How do you cover a protein surface where oily side chains sit among charges of both signs? Burying the oily parts is generally favourable, but a charge stripped of its water needs a partner in return. That is the problem posed by this site on a viral DUF7352 domain-containing protein, approached here with a helical, 89-residue minibinder.

Target sequence: MKTIHRFPLRFIGDTELDLPKSAQVLSLTLHPNGQSMLYCVVDEGDTNKRKVTVRGIMTGEGFELEELGRVPFFLGTLNSLDGFVSHFFITEDTKFHIKRIDHV

Starting binder: NELIEFKASLIDDSLSEEDQRIVKMLIYLVYQDVTVFKVEKEDIEEVVDDIYRHIVRAYMRDNPKLAEYLEKNRKEIEAFFKEYSEKNQ

Structure prediction before any mutation:
Amino acid sequence: MKTIHRFPLRFIGDTELDLPKSAQVLSLTLHPNGQSMLYCVVDEGDTNKRKVTVRGIMTGEGFELEELGRVPFFLGTLNSLDGFVSHFFITEDTKFHIKRIDHV
Amino acid sequence: NELIEFKASLIDDSLSEEDQRIVKMLIYLVYQDVTVFKVEKEDIEEVVDDIYRHIVRAYMRDNPKLAEYLEKNRKEIEAFFKEYSEKNQ
């Protein structure tokens, strides 16, 4: 059986997450309280975890492309309540890959 | 309440409205690290430094007045959040 979990993200910089191995990206959105959230579909009772790093990069901020890993995974763009903009990527470790829910 | 009073004491009207928004964002980002991501007192200086660097890269290339303002007030921001962390963790 599937369920949906959410994981808070730093608006800029790196957030390290322990995601269930079953996790598939559903959406990226701003909670009404201003907190950036990653929503994933997961298997209920999945206790197997993997480490995933999510990086928020603000519009206008310089960065090196290789910082995003070998195969960068763009999650989406959020506007803060005060109108600042951040763009979120999974910075891949060498062996981990996460999928979006809307394909197969 | 305590965070609201700190923001009011730190942010003065010599800054433009846009610059005040940027300072408020910096303070909120440190607050988020302390309250949501549970950054400990001993790491707060590193957190403030990291957030400051991101904001400089994004918003302050041609704004030396804001950069000077933030650098001047950096220790006060660090001190507030060290005390805040002790009370709330």
């Amino acid at each position: 059986m599937k369920t949906i979990h959410r994981f808070p993200l730093r608006f800029i910089g790196d957030t390290e997450l322990d995601l269930p191995k079953s996790a598939q990206v559903l959406s990226l959105t701003l909670h009404p309280n201003g907190q950036s959230m990653l929503y994933c579909v997961v298997d209920e009772g999945d206790t197997n975890k993997r480490k995933v790093t999510v990086r928020g990069i603000m519009t206008g901020e310089g960065f090196e492309l290789e910082e995003l890993g070998r195969v960068p995974f763009f999650l989406g763009t959020l506007n803060s309540l005060d109108g600042f903009v951040s763009h979120f990527f999974i910075t891949e470790d060498t062996k981990f890959h996460i999928k979006r829910i809307d394909h197969v | 309440n305590e965070l609201i009073e700190f923001k009011a004491s730190l942010i003065d009207d010599s800054l433009s409205e846009e610059d005040q928004r940027i300072v408020k964002m910096l303070i909120y980002l440190v607050y988020q690290d302390v309250t949501v991501f549970k950054v400990e007192k001993e790491d707060i200086e590193e957190v403030v430094d990291d957030i400051y660097r991101h904001i400089v890269r994004a918003y302050m290339r041609d704004n030396p007045k804001l950069a000077e303002y933030l650098e001047k007030n950096r220790k006060e921001i660090e001190a507030f959040f060290k005390e805040y962390s002790e009370k709330n963790q």

All structures and effects below are a structural model's predictions, plausible but never checked by experiment. Each mutant is made from the best design so far, called the parent, and compared with it. Residues belong to the binder unless assigned to the target.

Q: How do D33G, A58G and Y59L affect the thermodynamic favourability of binding?

A: It is predicted to drop sharply. In the parent, Asp33 on helix 2 forms a salt bridge with target Arg10, while Ala58 and Tyr59 on helix 3 together cover target Met58, Glu61 and Phe84. The mutant cannot be placed reliably on the target. Lost charge, altered packing and two helix-loosening glycines could all contribute.

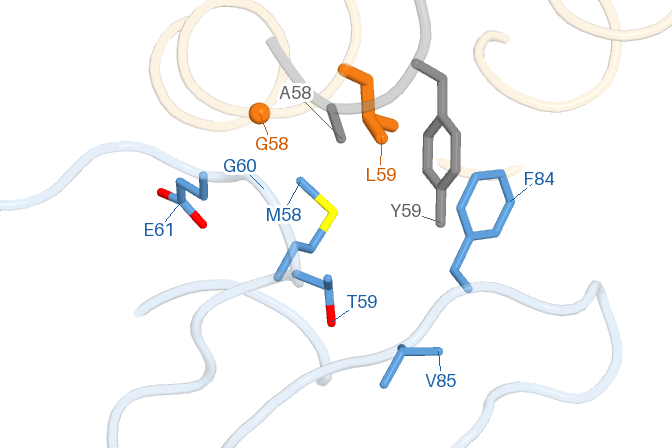
Y59L and A58G near target Met58, Glu61 and Phe84, with old side chains gray, new ones orange and target residues blue. Only one of the repeated predictions is pictured each time, with dashes for its possible hydrogen bonds; the discussion ignores those that don't recur across predictions.

Q: Do I22H, F37V and D50A improve binding, or are they a liability?

A: They are a serious predicted liability. On helix 2, Ile22 rests against target Phe84, and Phe37 spans target Pro8, Leu9, Arg10 and Thr15. Asp50 has no lasting contact. No convincing binding position emerges, perhaps because polar histidine and small valine weaken two patches at once.

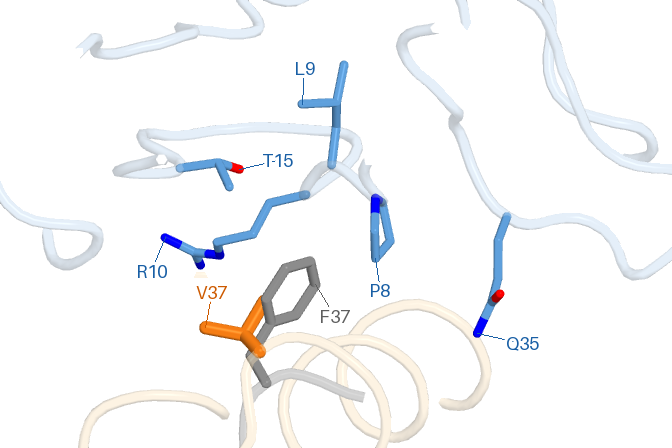
F37V beside target Pro8, Leu9, Arg10 and Thr15.

Q: Can the mutant with F37M and A58P out-bind the parent?

A: No, it is expected to fall far short, and its placement is uncertain. Flexible methionine replaces the flat ring beside target Pro8, and proline enters helix 3 where alanine meets target Met58 and Glu61. Proline tends to break helices, but either edit could be responsible.

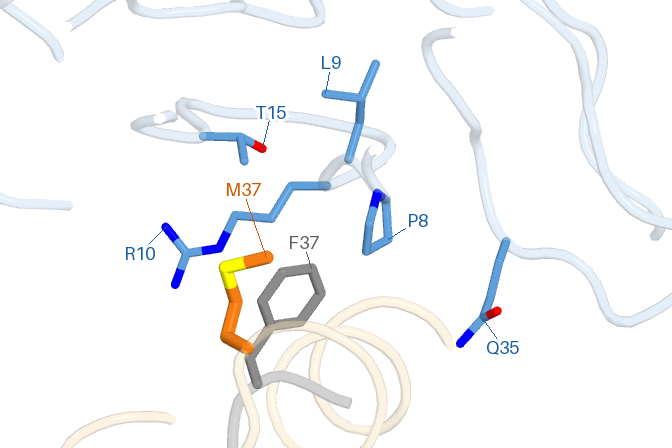
F37M beside target Pro8, Leu9 and Arg10.

Q: How would you describe the impact of I22L and D33K on binding?

A: Strongly negative, the prediction says, with no dependable complex to inspect. Leucine reshapes the side chain facing target Phe84. Lysine puts a positive charge where aspartate pairs with target Arg10, making repulsion a plausible explanation.

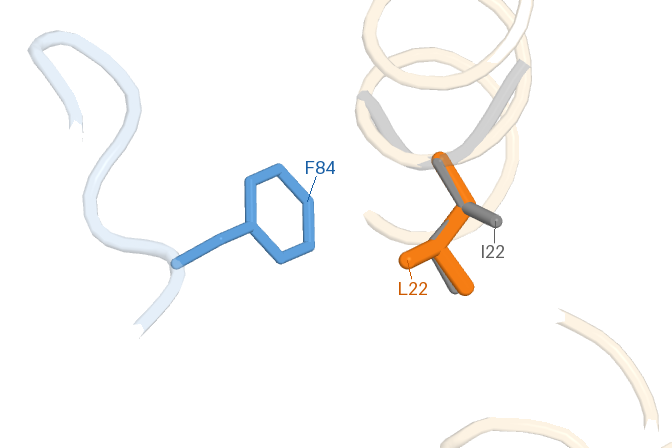
I22L beside target Phe84, with the mutant laid onto the parent's pose.

Q: Do F37I and R57A make the binder less effective?

A: Yes, less effective in the model. Ile37 keeps target Pro8 and Arg10 but misses Leu9 and Thr15, and Ala57 on helix 3 gives up a salt bridge to target Glu61. Met25 also leaves target Met58. New contacts from Met25 and Leu29 to target Phe11 apparently fail to compensate.

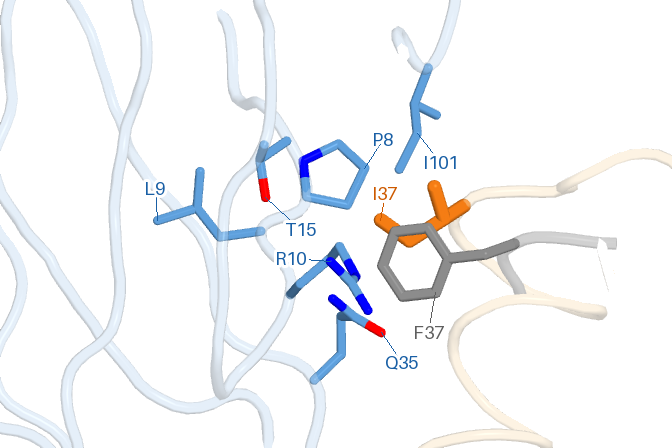
F37I beside target Pro8, Leu9, Arg10 and Thr15.

Q: What happens to the favourability of binding with Y28T and D33E?

A: It is predicted to rise, and this mutant becomes the parent. Glu33 keeps the salt bridge and now also lies against target Arg10, plausibly thanks to its extra carbon. Thr28 sheds only glancing contacts, while Gln32 moves its hydrogen bond from target Gln35 to the backbone of target Gly34. Neither edit can take sole credit.

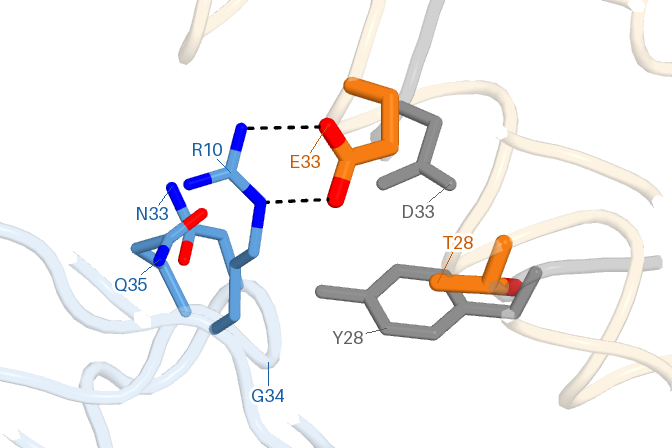
D33E and Y28T near target Arg10, Gly34 and Gln35.

Q: Are K24R and R57S an improvement or a liability?

A: They improve modelled binding, and both are kept. Unlike the lysine it replaces, Arg24 on helix 2 forms a salt bridge with target Asp82. Ser57 surrenders the bridge to target Glu61 and only brushes that loop, so that pairing appears dispensable here.

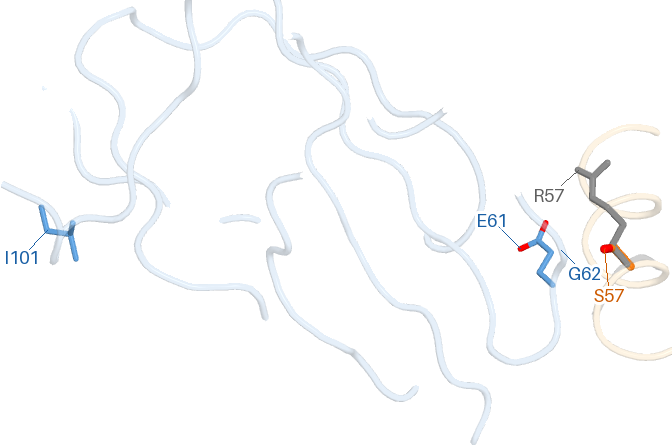
R57S near target Glu61 and Gly62.

Q: Can a mutant carrying E33Y and S57N out-bind the parent?

A: No, it falls well short in the prediction. Tyr33 still touches target Arg10 and adds a hydrogen bond to the backbone of target Ile12, but the salt bridge is gone. Asn57, like serine, only grazes the target, so the missing charge is the likelier cause.

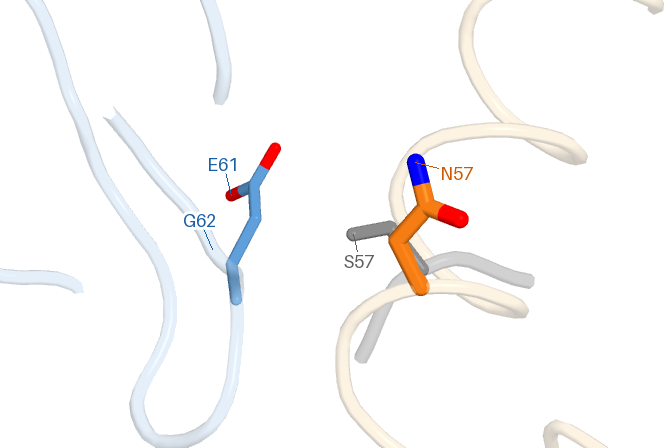
S57N near target Glu61 and Gly62.

Q: What impact do D13P and M25F have on binding?

A: Negligible, by prediction, so the parent stays. Loop position 13 makes no lasting contact either way. On helix 2, Phe25 keeps methionine's contacts with target Met58 and Phe84 and adds target Phe11, without a net gain for the mutant.

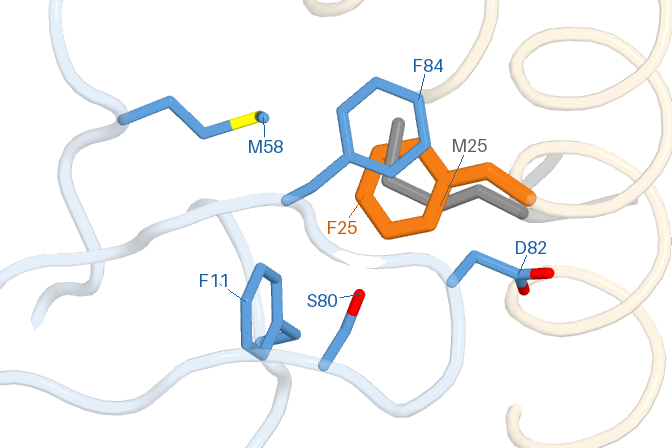
M25F among target Phe11, Met58 and Phe84.

Q: Do I22V, Q32R and E33K render the binder less effective?

A: Yes, it is computed to be far less effective, with no trustworthy bound arrangement. Valine shortens the side chain facing target Phe84, and arginine replaces the hydrogen-bond partner of target Gly34. Lysine again replaces the acid beside target Arg10, where added positive charge is probably unwelcome.

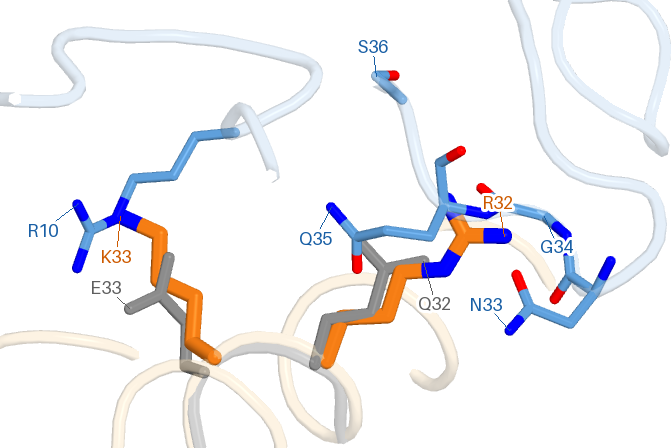
E33K and Q32R near target Arg10, Gly34 and Gln35, with the mutant laid onto the parent's pose.

Q: How does the favourability of binding respond to M25L, Y59V and P64L?

A: It goes up in the model, and all three edits carry forward. Leu25 adds target Phe11 to methionine's contacts, Val59 keeps target Phe84 but releases target Met58, and position 64 on helix 4 stays off the interface. Phe25 reaches the same residues in a mutant that only ties, so contacts alone don't explain the gain.

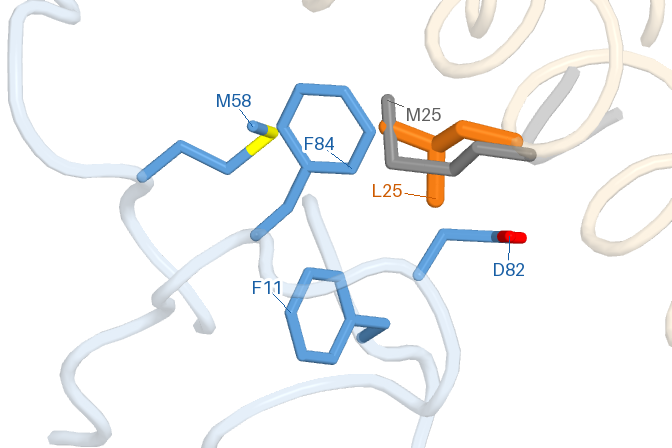
M25L among target Phe11, Met58 and Phe84.

Q: Do H54K and S57K help binding or hinder it?

A: Neither; they are predicted to be about neutral and are not kept. On helix 3, Lys54 retains target Ile12 but loses histidine's packing and hydrogen bond with target Glu61. Lys57 drops the hydrogen bond that Ser57 now makes to the backbone of target Gly62. These polar contacts seem negotiable.

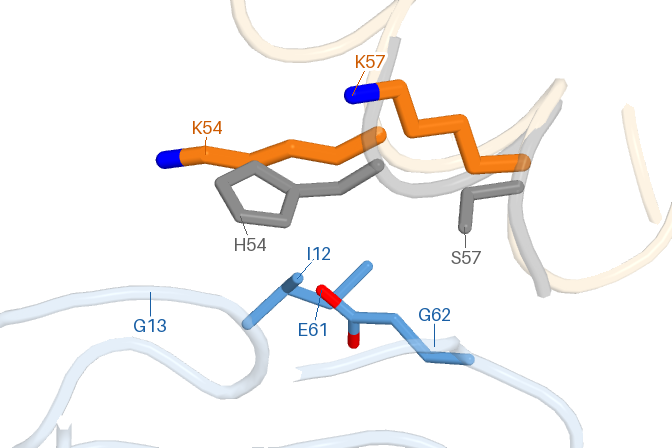
H54K and S57K near target Ile12, Glu61 and Gly62.

Q: Can H54K paired with S57D out-bind the parent?

A: No, it is expected to fall short. Lys54 touches target Ile12 and Glu61 without histidine's hydrogen bond, and Asp57 preserves the bond to target Gly62. Only position 57 differs from the previous mutant, suggesting that an acid sits poorly near negatively charged target Glu61.

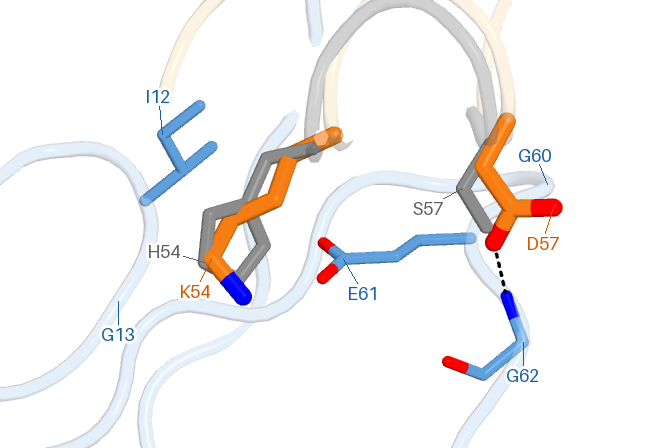
H54K and S57D near target Ile12, Glu61 and Gly62.

Q: How would you describe the effect of E18G, L25Y and I51V?

A: Very negative for predicted binding. Tyr25 leaves target Met58 for target Ser80 and Asp82, while Arg24 loses its salt bridge and Arg21 slips off target Phe84. Since phenylalanine is tolerated at 25 in an earlier mutant, the hydroxyl may be the trouble. Positions 18 and 51 hardly meet the target, though Gly18 could loosen helix 2.

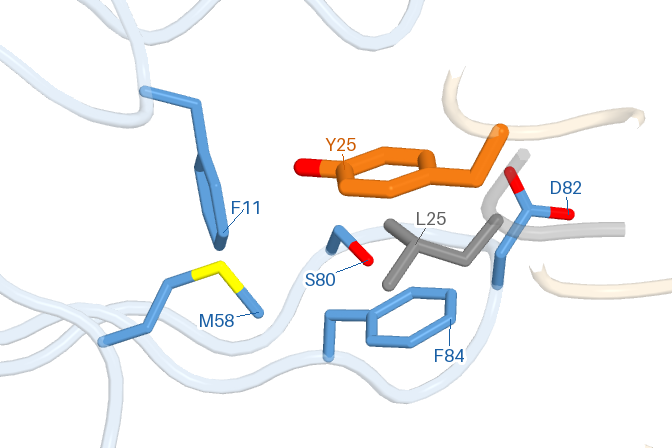
L25Y among target Met58, Ser80, Asp82 and Phe84.

Q: Do I4E, E18R and I55L leave the binder less effective?

A: No, it is predicted to be more effective, and this becomes the parent. Where Ile55 on helix 3 only skims target Ile12, leucine settles against both Ile12 and Met58 of the target. Arg21 and Gln32 also gain packing, though Leu25 loses target Phe11. A better hydrophobic fit is plausible, but Glu4 and Arg18 may contribute despite little or no contact.

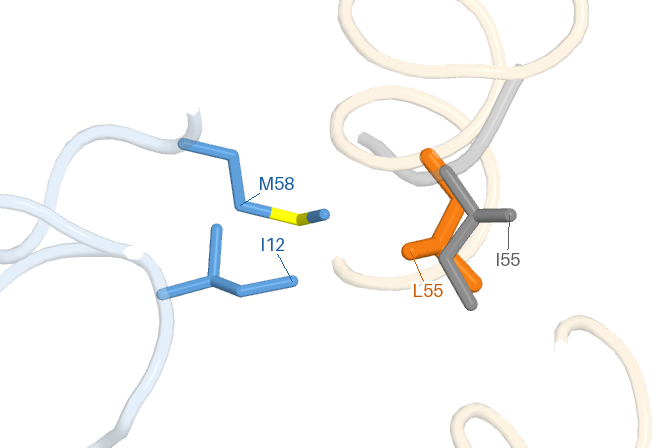
I55L beside target Ile12 and Met58.

Q: How is the favourability of binding affected by E33S and F37L?

A: It falls steeply in the model. Ser33 loses glutamate's hold on target Arg10, and Leu37 keeps target Pro8 and Arg10 but not Leu9. Leu55 also leaves target Met58. Asp50 picks up a salt bridge to target Arg10, which apparently cannot offset these losses.

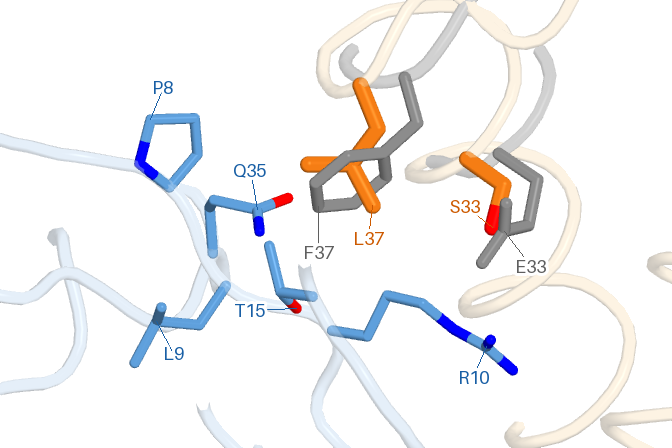
F37L and E33S near target Pro8, Leu9 and Arg10.

Q: Do F37Y, L55G and R61K improve binding, or are they a liability?

A: They are a large predicted liability, so the parent stands. Tyr37 hydrogen-bonds to the backbone of target Pro8 and Arg10 but stops packing against target Pro8 and Leu9. Gly55 gives up leucine's hydrophobic contacts, and Lys61, in a loop, loses arginine's hydrogen bond to the backbone of target Gly60. The new bonds probably cannot repay so much lost contact.

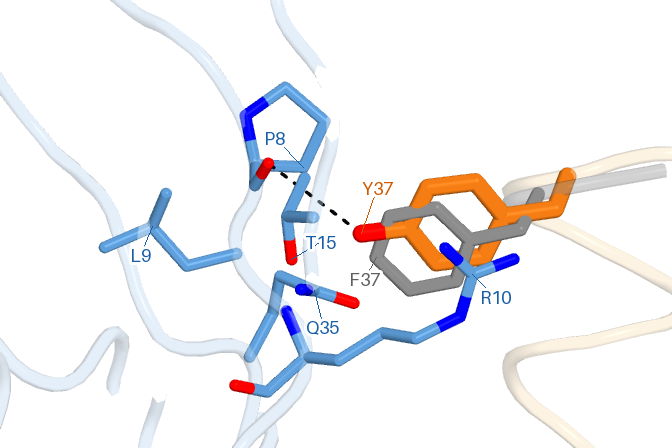
F37Y beside target Pro8, Leu9 and Arg10.

The best design carries I4E, E18R, K24R, M25L, Y28T, D33E, I55L, R57S, Y59V and P64L, and is predicted to bind far better than the start.

Final binder: NELEEFKASLIDDSLSERDQRIVRLLITLVYQEVTVFKVEKEDIEEVVDDIYRHLVSAVMRDNLKLAEYLEKNRKEIEAFFKEYSEKNQ

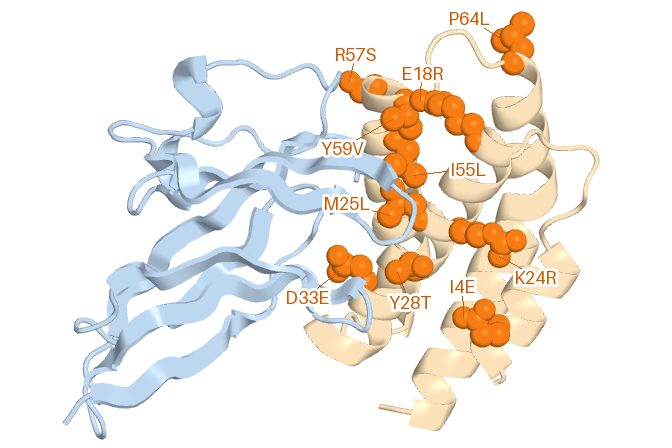
The final complex, with the target pale blue, the binder pale orange and side chains that differ from the start as orange spheres.

For this target, the predictions favour a hydrophobic centre built from helices 2 and 3. Ile22, Leu25, Leu29, Leu55, Ala58 and Val59 together cover target Phe11, Ile12, Met58 and Phe84. Beside them, the preferred partners for target Arg10 are an acid at 33, glutamate in the best design, and phenylalanine at 37, which also covers target Pro8 and Leu9. Every mutant lacking either fares worse, although each carries other edits too.

Around the rim, Arg21, Gln32, Ser57 and Arg61 hydrogen-bond to the target's backbone, and His54 to target Glu61, with some room for substitution at 54 and 57. Arg24 can pair with target Asp82, though that bridge is not a steady part of the final interface. The predictions argue against lysine at 33, an acid at 57, tyrosine at 25, and glycine or proline within the binding helices.